Client: A phenylalanine stands out on the helix my minibinder faces. The target is a bacterial glutaredoxin domain-containing protein.

Target sequence: MAVKPAAQTTVNLYVVPDCPLCARARDWLDGHGISYVERDVANNFGALRRMYELTRQRLVPVFELDGRALVRPDDEALAELLL

Starting binder: MSEKEREEYIFLILERMQPAFEEGGRDGMIEHIDRVLAAAKEQDLIPMDIEIFREMKAALLAL

Co-folded model of the target and the binder:
């Protein structure tokens, strides 16, 4: 059974400006009706720190839920994490 | 955060600050650091981040 109404159920999407992969990530989330908060790691240092802590990488997009993070995931991994 | 991880994170910060360096060199970097520290809440900074930015500013001022 999925845990839905916890305080940490917000999906965070880590992105940079002018990023085609990030645009596709937004489309995927919108298409599945998933609410998310974008974190711009090029313009917010706290977001950069958090993304590094989660992934040890600089690559975007990163999808995060409850401290579990996926870097540039395929659809199967996304469905497992978010659906 | 380990010392290695802290160094890697500082390198990422410096990469993100490269436009400020290209626009204004040392002074551009210092001005950017001041803006980041003044906006610490909006930048979601934690004490470690503040310490890093202050250390970077102090090093730049010493040049």
């Amino acid at each position: 059974m999925a845990v839905k109404p916890a305080a940490q159920t917000t999906v965070n999407l880590y992105v940079v400006p002018d990023c085609p992969l990030c645009a596709r990530a937004r489309d995927w989330l919108d298409g599945h009706g998933i609410s998310y908060v974008e974190r711009d790691v090029a313009n917010n240092f706290g977001a950069l720190r958090r993304m590094y802590e989660l992934t040890r990488q600089r690559l975007v997009p990163v999808f995060e839920l409850d401290g579990r993070a996926l870097v540039r995931p395929d659809d199967e991994a996304l469905a497992e994490l978010l659906l | 955060m380990s010392e290695k991880e802290r160094e890697e994170y500082i390198f990422l910060i410096l990469e993100r600050m490269q436009p400020a360096f290209e626009e204004g060199g040392r002074d551009g970097m210092i001005e950017h650091i001041d803006r980041v520290l003044a906006a610490a809440k909006e930048q979601d900074l934690i004490p470690m981040d503040i310490e890093i930015f202050r250390e970077m500013k102090a090093a730049l001022l010493a040049l």

Consultant: That is target F45, which shares its helix with L48, R49, M51 and Y52, while R56 and R58 lie in the following loop. Every structure and binding outcome here is a computer prediction, not a measurement.

Client: The starting binder is our reference until something beats it. What happens with the binder mutations R16H and I46T?

Consultant: R16, on helix 1, rests against target A42 and F45, and loop residue I46 against target R49. Computed binding goes down sharply. No reliable bound structure emerges, so neither mutation can be singled out.

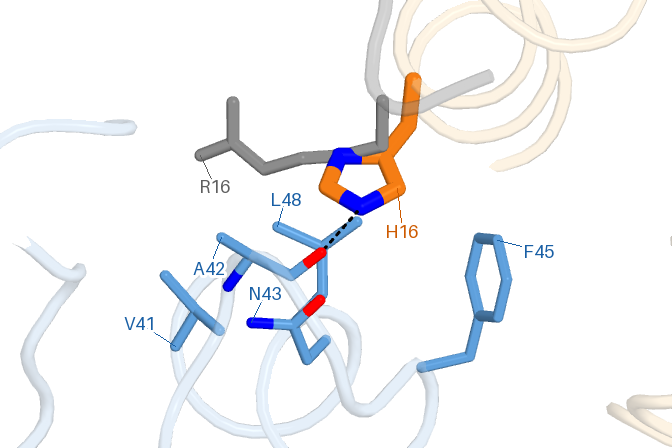
R16H near target A42 and F45, with the old side chain gray, the new one orange and target residues blue. Each close-up shows one of several predicted models, with close polar atoms joined by dashes; the text goes by what most predictions agree on, which may be fewer bonds.

Client: What about L12W, also on helix 1?

Consultant: L12 touches target Y52 and R58. The mutation is predicted to boost binding greatly, making this the reference. Tryptophan keeps both partners and adds target L48, M51, R56 and Q57. Its broad ring probably fills space between helix and loop that leucine cannot span.

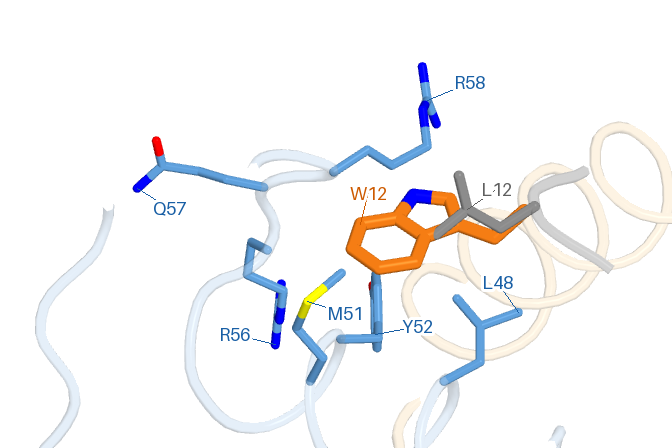
L12W among target L48, M51, Y52, R56, Q57 and R58.

Client: And W12L together with L61E?

Consultant: W12 spans that patch, while L61, on helix 3, has no lasting target contact. Computed binding goes down a long way. Leucine reaches only target Y52 and R58, and E61 finds no steady partner, so losing the ring is the likely cause.

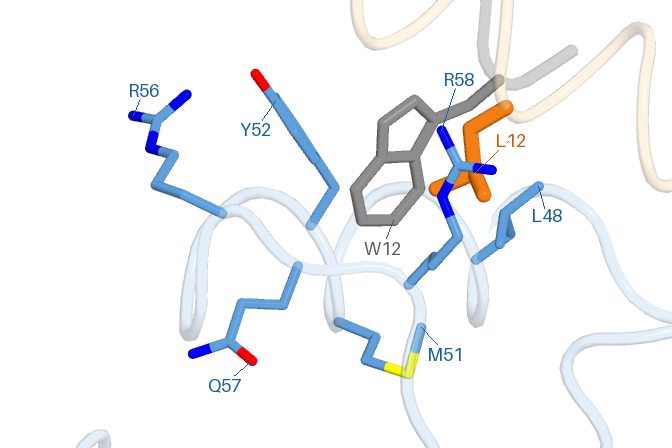
W12L beside target L48, M51, Y52 and R58.

Client: How does Y9Q fare?

Consultant: Y9, on helix 1, lies against target L48, R49 and Y52 and hydrogen-bonds to the F45 backbone. This is predicted to diminish binding severely. The binder cannot be placed with confidence, which suggests glutamine is a poor substitute for the tyrosine's packing surface.

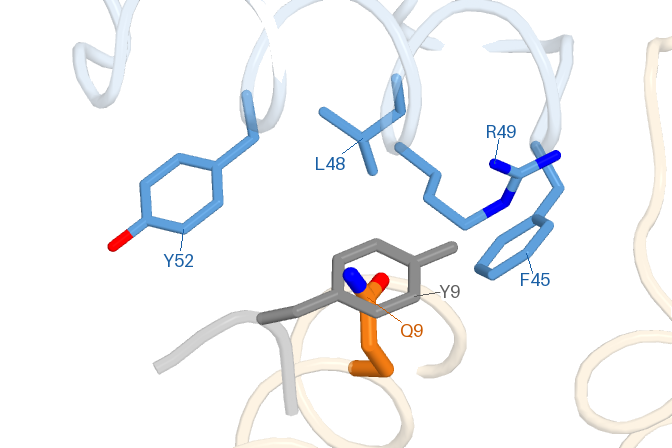
Y9Q beside target F45, L48, R49 and Y52.

Client: Suppose W12L comes with H32Q.

Consultant: W12 covers its broad patch, and H32, on helix 2, only grazes target F45. Computed binding goes down. Q32 grazes it too, whereas L12 again covers less, the probable cause. The contacts do not clearly explain why this drop is smaller than with L61E.

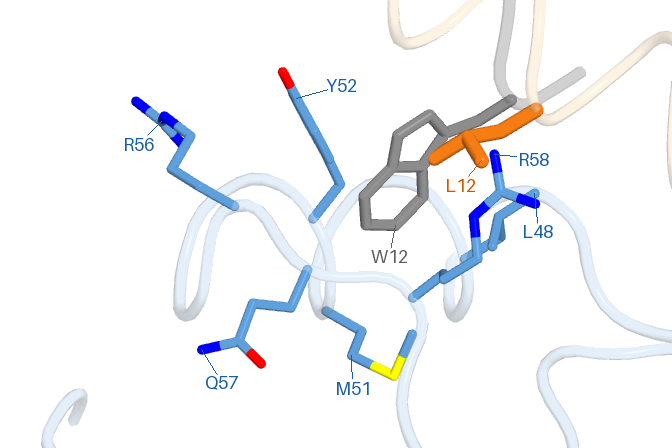
W12L with target M51, Y52, R56 and R58.

Client: What does a round with Y9F and R16D give?

Consultant: Besides their packing, Y9 and R16 hydrogen-bond to the target backbone at F45 and V41, respectively. The pair is predicted to diminish binding greatly. Both bonds vanish, and binder M1 and E5 lose target Y52. F9 still packs and D16 gains a salt bridge to target R58, but apparently that cannot compensate.

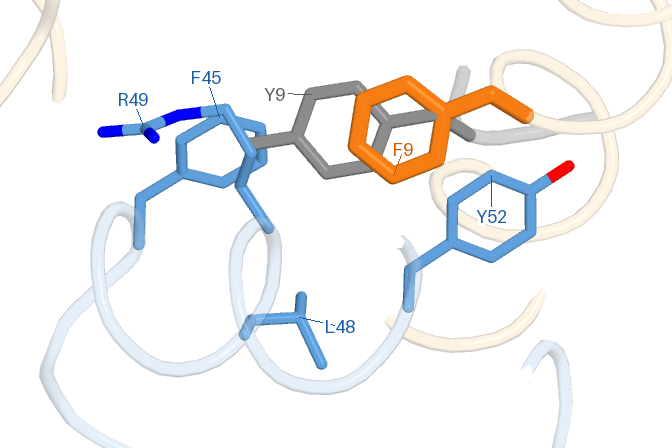
Y9F near target F45, L48, R49 and Y52.

Client: And V36L with D44L?

Consultant: V36, on helix 2, touches target F45. Loop residue D44 forms a salt bridge with target R39 and hydrogen bonds with target N44 and R49. Computed binding goes down steeply. L36 still meets F45, while L44 keeps the backbone bond to R49 but merely rests on N44. Losing the carboxylate's partners is a plausible cause, though V36L may contribute.

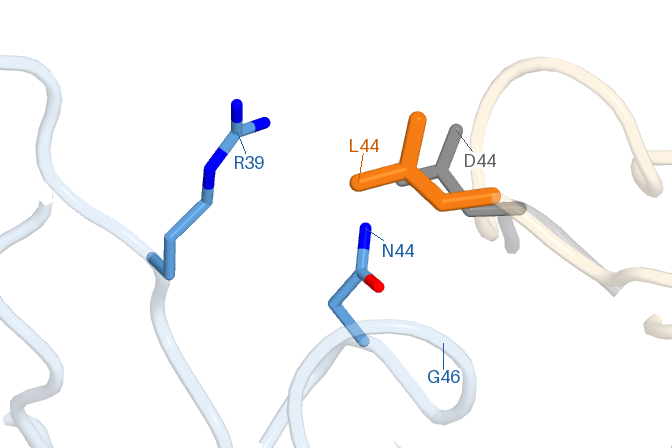
D44L near target R39, N44 and G46.

Client: What about E5K and R16N?

Consultant: E5, on helix 1, contacts target Y52 and forms a salt bridge with R56; binder R16 meets target V41, A42 and F45. Computed binding goes up, and both mutations enter the reference. N16 retains the V41 backbone bond and F45 contact and adds target L48. K5 keeps its packing but puts a positive charge beside R56. Asparagine may simply fit better, although this round cannot separate the two.

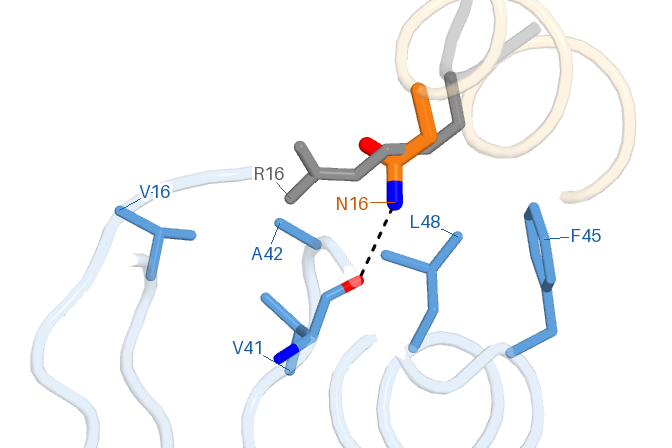
R16N near target V41, A42, F45 and L48.

Client: How about N16M with V36P?

Consultant: Both old residues touch target F45, and N16 also bonds to the target's V41 backbone. The predicted effect is to diminish binding heavily, leaving no dependable pose. Proline could disrupt helix 2, and methionine lacks asparagine's polar amide; either might be responsible.

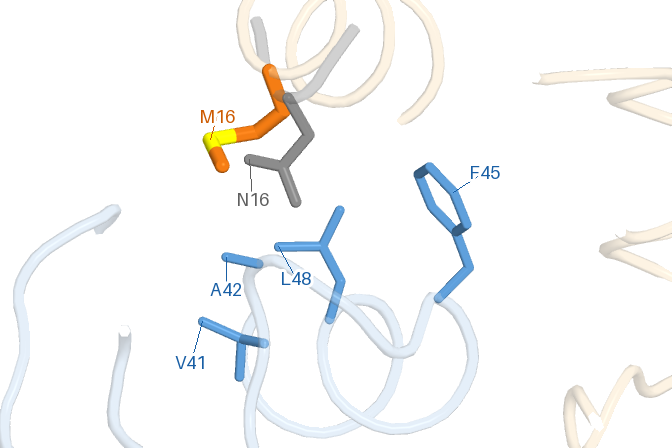
N16M, overlaid on the earlier design's pose, near target V41, F45 and L48.

Client: And L45E in the binder's loop?

Consultant: L45 only brushes target F45, G46 and R49. Computed binding goes down drastically, and the placement becomes uncertain. Such light contacts hardly explain that. Perhaps leucine supports the loop's shape, or another acid beside binder D44 is unfavorable.

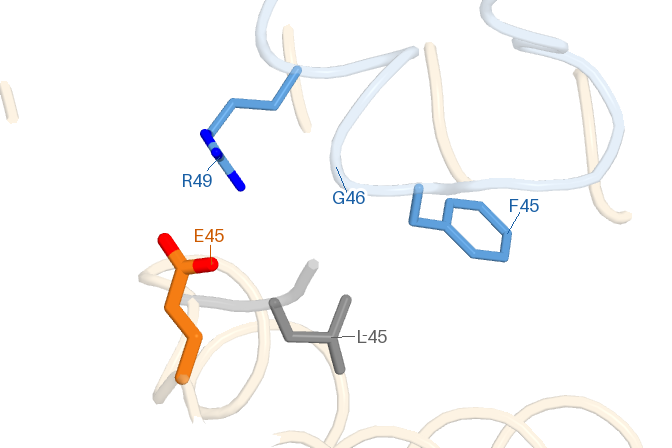
L45E, overlaid on the earlier design's pose, near target F45, G46 and R49.

Client: What does I13V do?

Consultant: I13, on helix 1, sits against target F45. Computed binding is essentially unchanged, so the reference keeps isoleucine. Valine still reaches the ring, and binder Y9 picks up contacts, so the extra carbon seems dispensable.

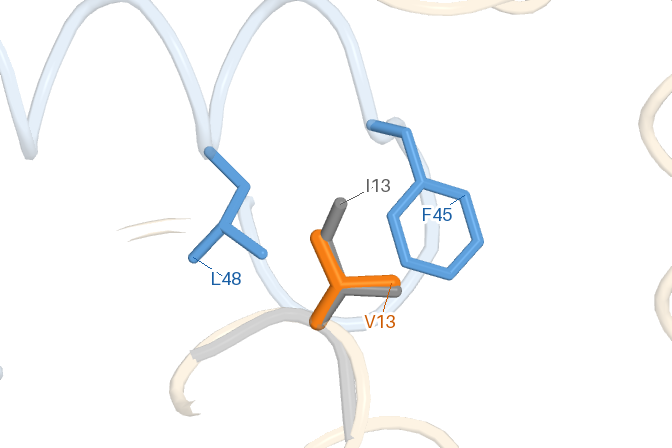
I13V beside target F45 and L48.

Client: And K5E on its own?

Consultant: K5 lies against target Y52 and the like-charged R56. Computed binding holds about level, and K5 stays. Glutamate restores its salt bridge to R56, but binder E8 loses its own, so the effects may cancel. This points to R16N as the source of the earlier gain.

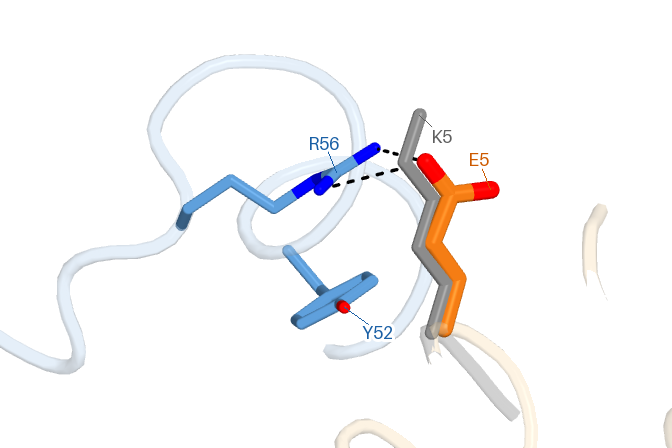
K5E beside target Y52 and R56.

Client: What happens with W12Q?

Consultant: W12 contacts target L48, M51, Y52 and the loop from R56 to R58. Glutamine is predicted to diminish binding greatly, with no trustworthy complex to inspect. As with leucine, a smaller side chain probably cannot cover this patch.

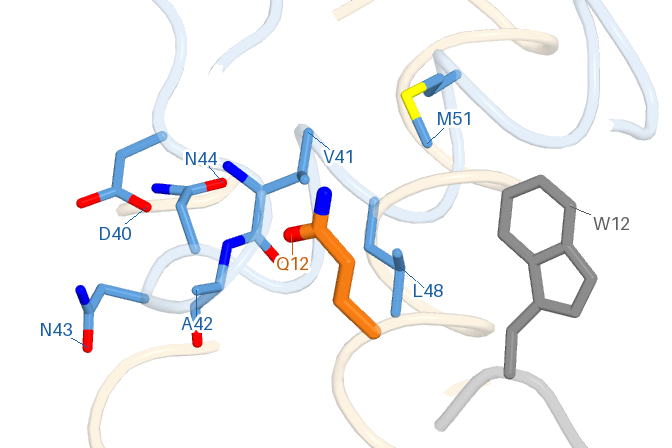
W12Q, overlaid on the earlier design's pose, with target V41, A42, L48 and M51.

Client: How do F11A and H32K fare?

Consultant: F11, on helix 1, has no persistent target contact, and H32 skims target F45. Together they are predicted to boost binding, and both join the reference. A11 likewise has no steady partner and K32 still only skims F45, so the contacts leave the gain unexplained.

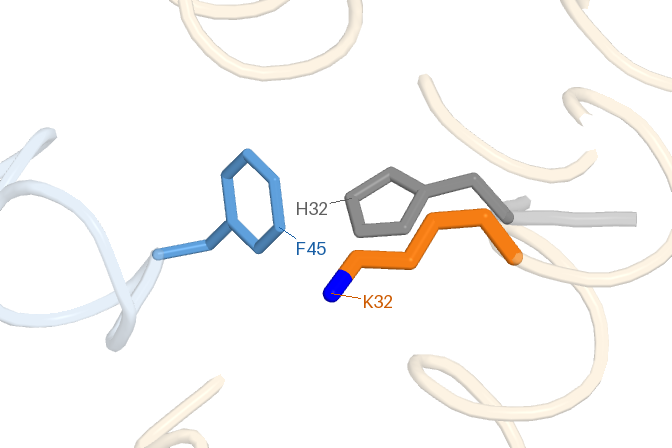
H32K near target F45.

Client: What about Y9F with D49L?

Consultant: Y9 now rests on target R49 and Y52, and binder D49, on helix 3, forms a salt bridge with that same arginine. Computed binding goes down markedly, without a convincing pose. The missing hydroxyl, the missing charge or both could be the reason.

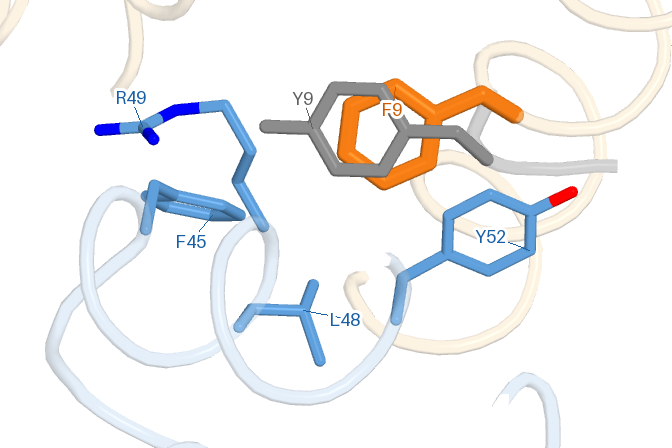
Y9F, overlaid on the earlier design's pose, near target F45, R49 and Y52.

Client: And E15D with Q43A?

Consultant: E15, on helix 1, leans on target R58. Q43, on helix 2, hydrogen-bonds to the target backbone at N43, F45 and G46. This pair is predicted to diminish binding sharply, and the new contacts are uncertain. Alanine cannot make the side-chain bonds to N43 and F45, and aspartate has less reach, so either may matter.

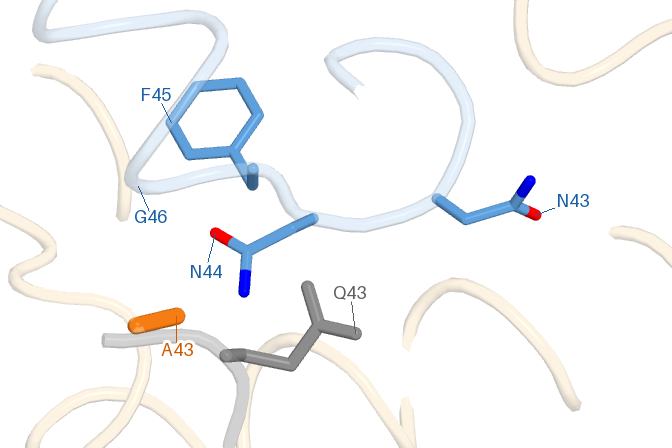
Q43A near target N43, N44, F45 and G46.

Client: What comes of Y9L with D44A?

Consultant: Y9 touches target R49 and Y52, while D44 pairs with target R39 and bonds through its backbone to R49. Computed binding goes far down, and no pose is dependable. Removing an aromatic ring and a salt bridge plausibly accounts for it, in unknown shares.

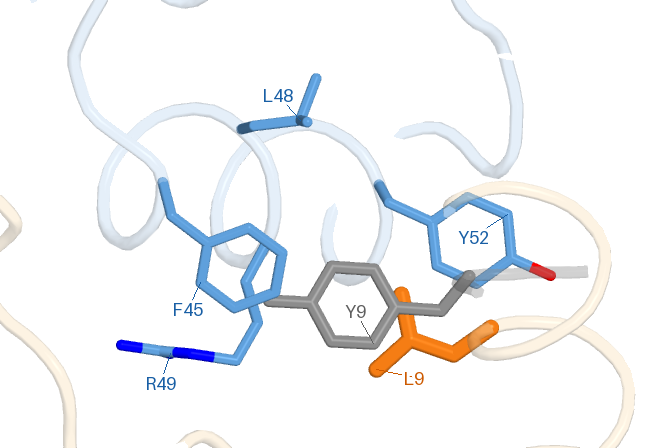
Y9L near target F45, L48, R49 and Y52.

Client: Which design comes out best overall?

Consultant: The one carrying E5K, F11A, L12W, R16N and H32K. Its computed binding is far above that of the start, and its interface is confidently predicted.

Final binder: MSEKKREEYIAWILENMQPAFEEGGRDGMIEKIDRVLAAAKEQDLIPMDIEIFREMKAALLAL

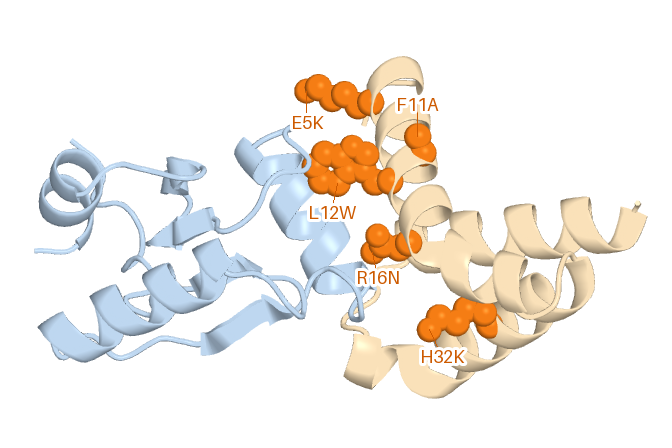
The whole final complex, with the target pale blue, the binder pale orange and side chains that differ from the start as orange spheres.

Client: So what does this target want from a binder?

Consultant: The predictions most clearly favor two aromatics on binder helix 1: tryptophan at 12, between the target's helix and loop, and tyrosine at 9, against target R49 and Y52. Around target F45 they favor asparagine at binder position 16, alongside nonpolar packing from binder V36, F53 and isoleucine or valine at 13.

The favored designs also keep binder Q43 bonded to the target backbone, and binder D44 and D49 opposite target R39 and R49, though that evidence comes from paired mutations. Position 5 accepts lysine or glutamate, and A11 and K32 are supported only as a pair. The predictions argue against shrinking either aromatic, putting glutamate at binder position 45 and, less certainly, replacing those polar anchors with nonpolar side chains or placing proline in helix 2.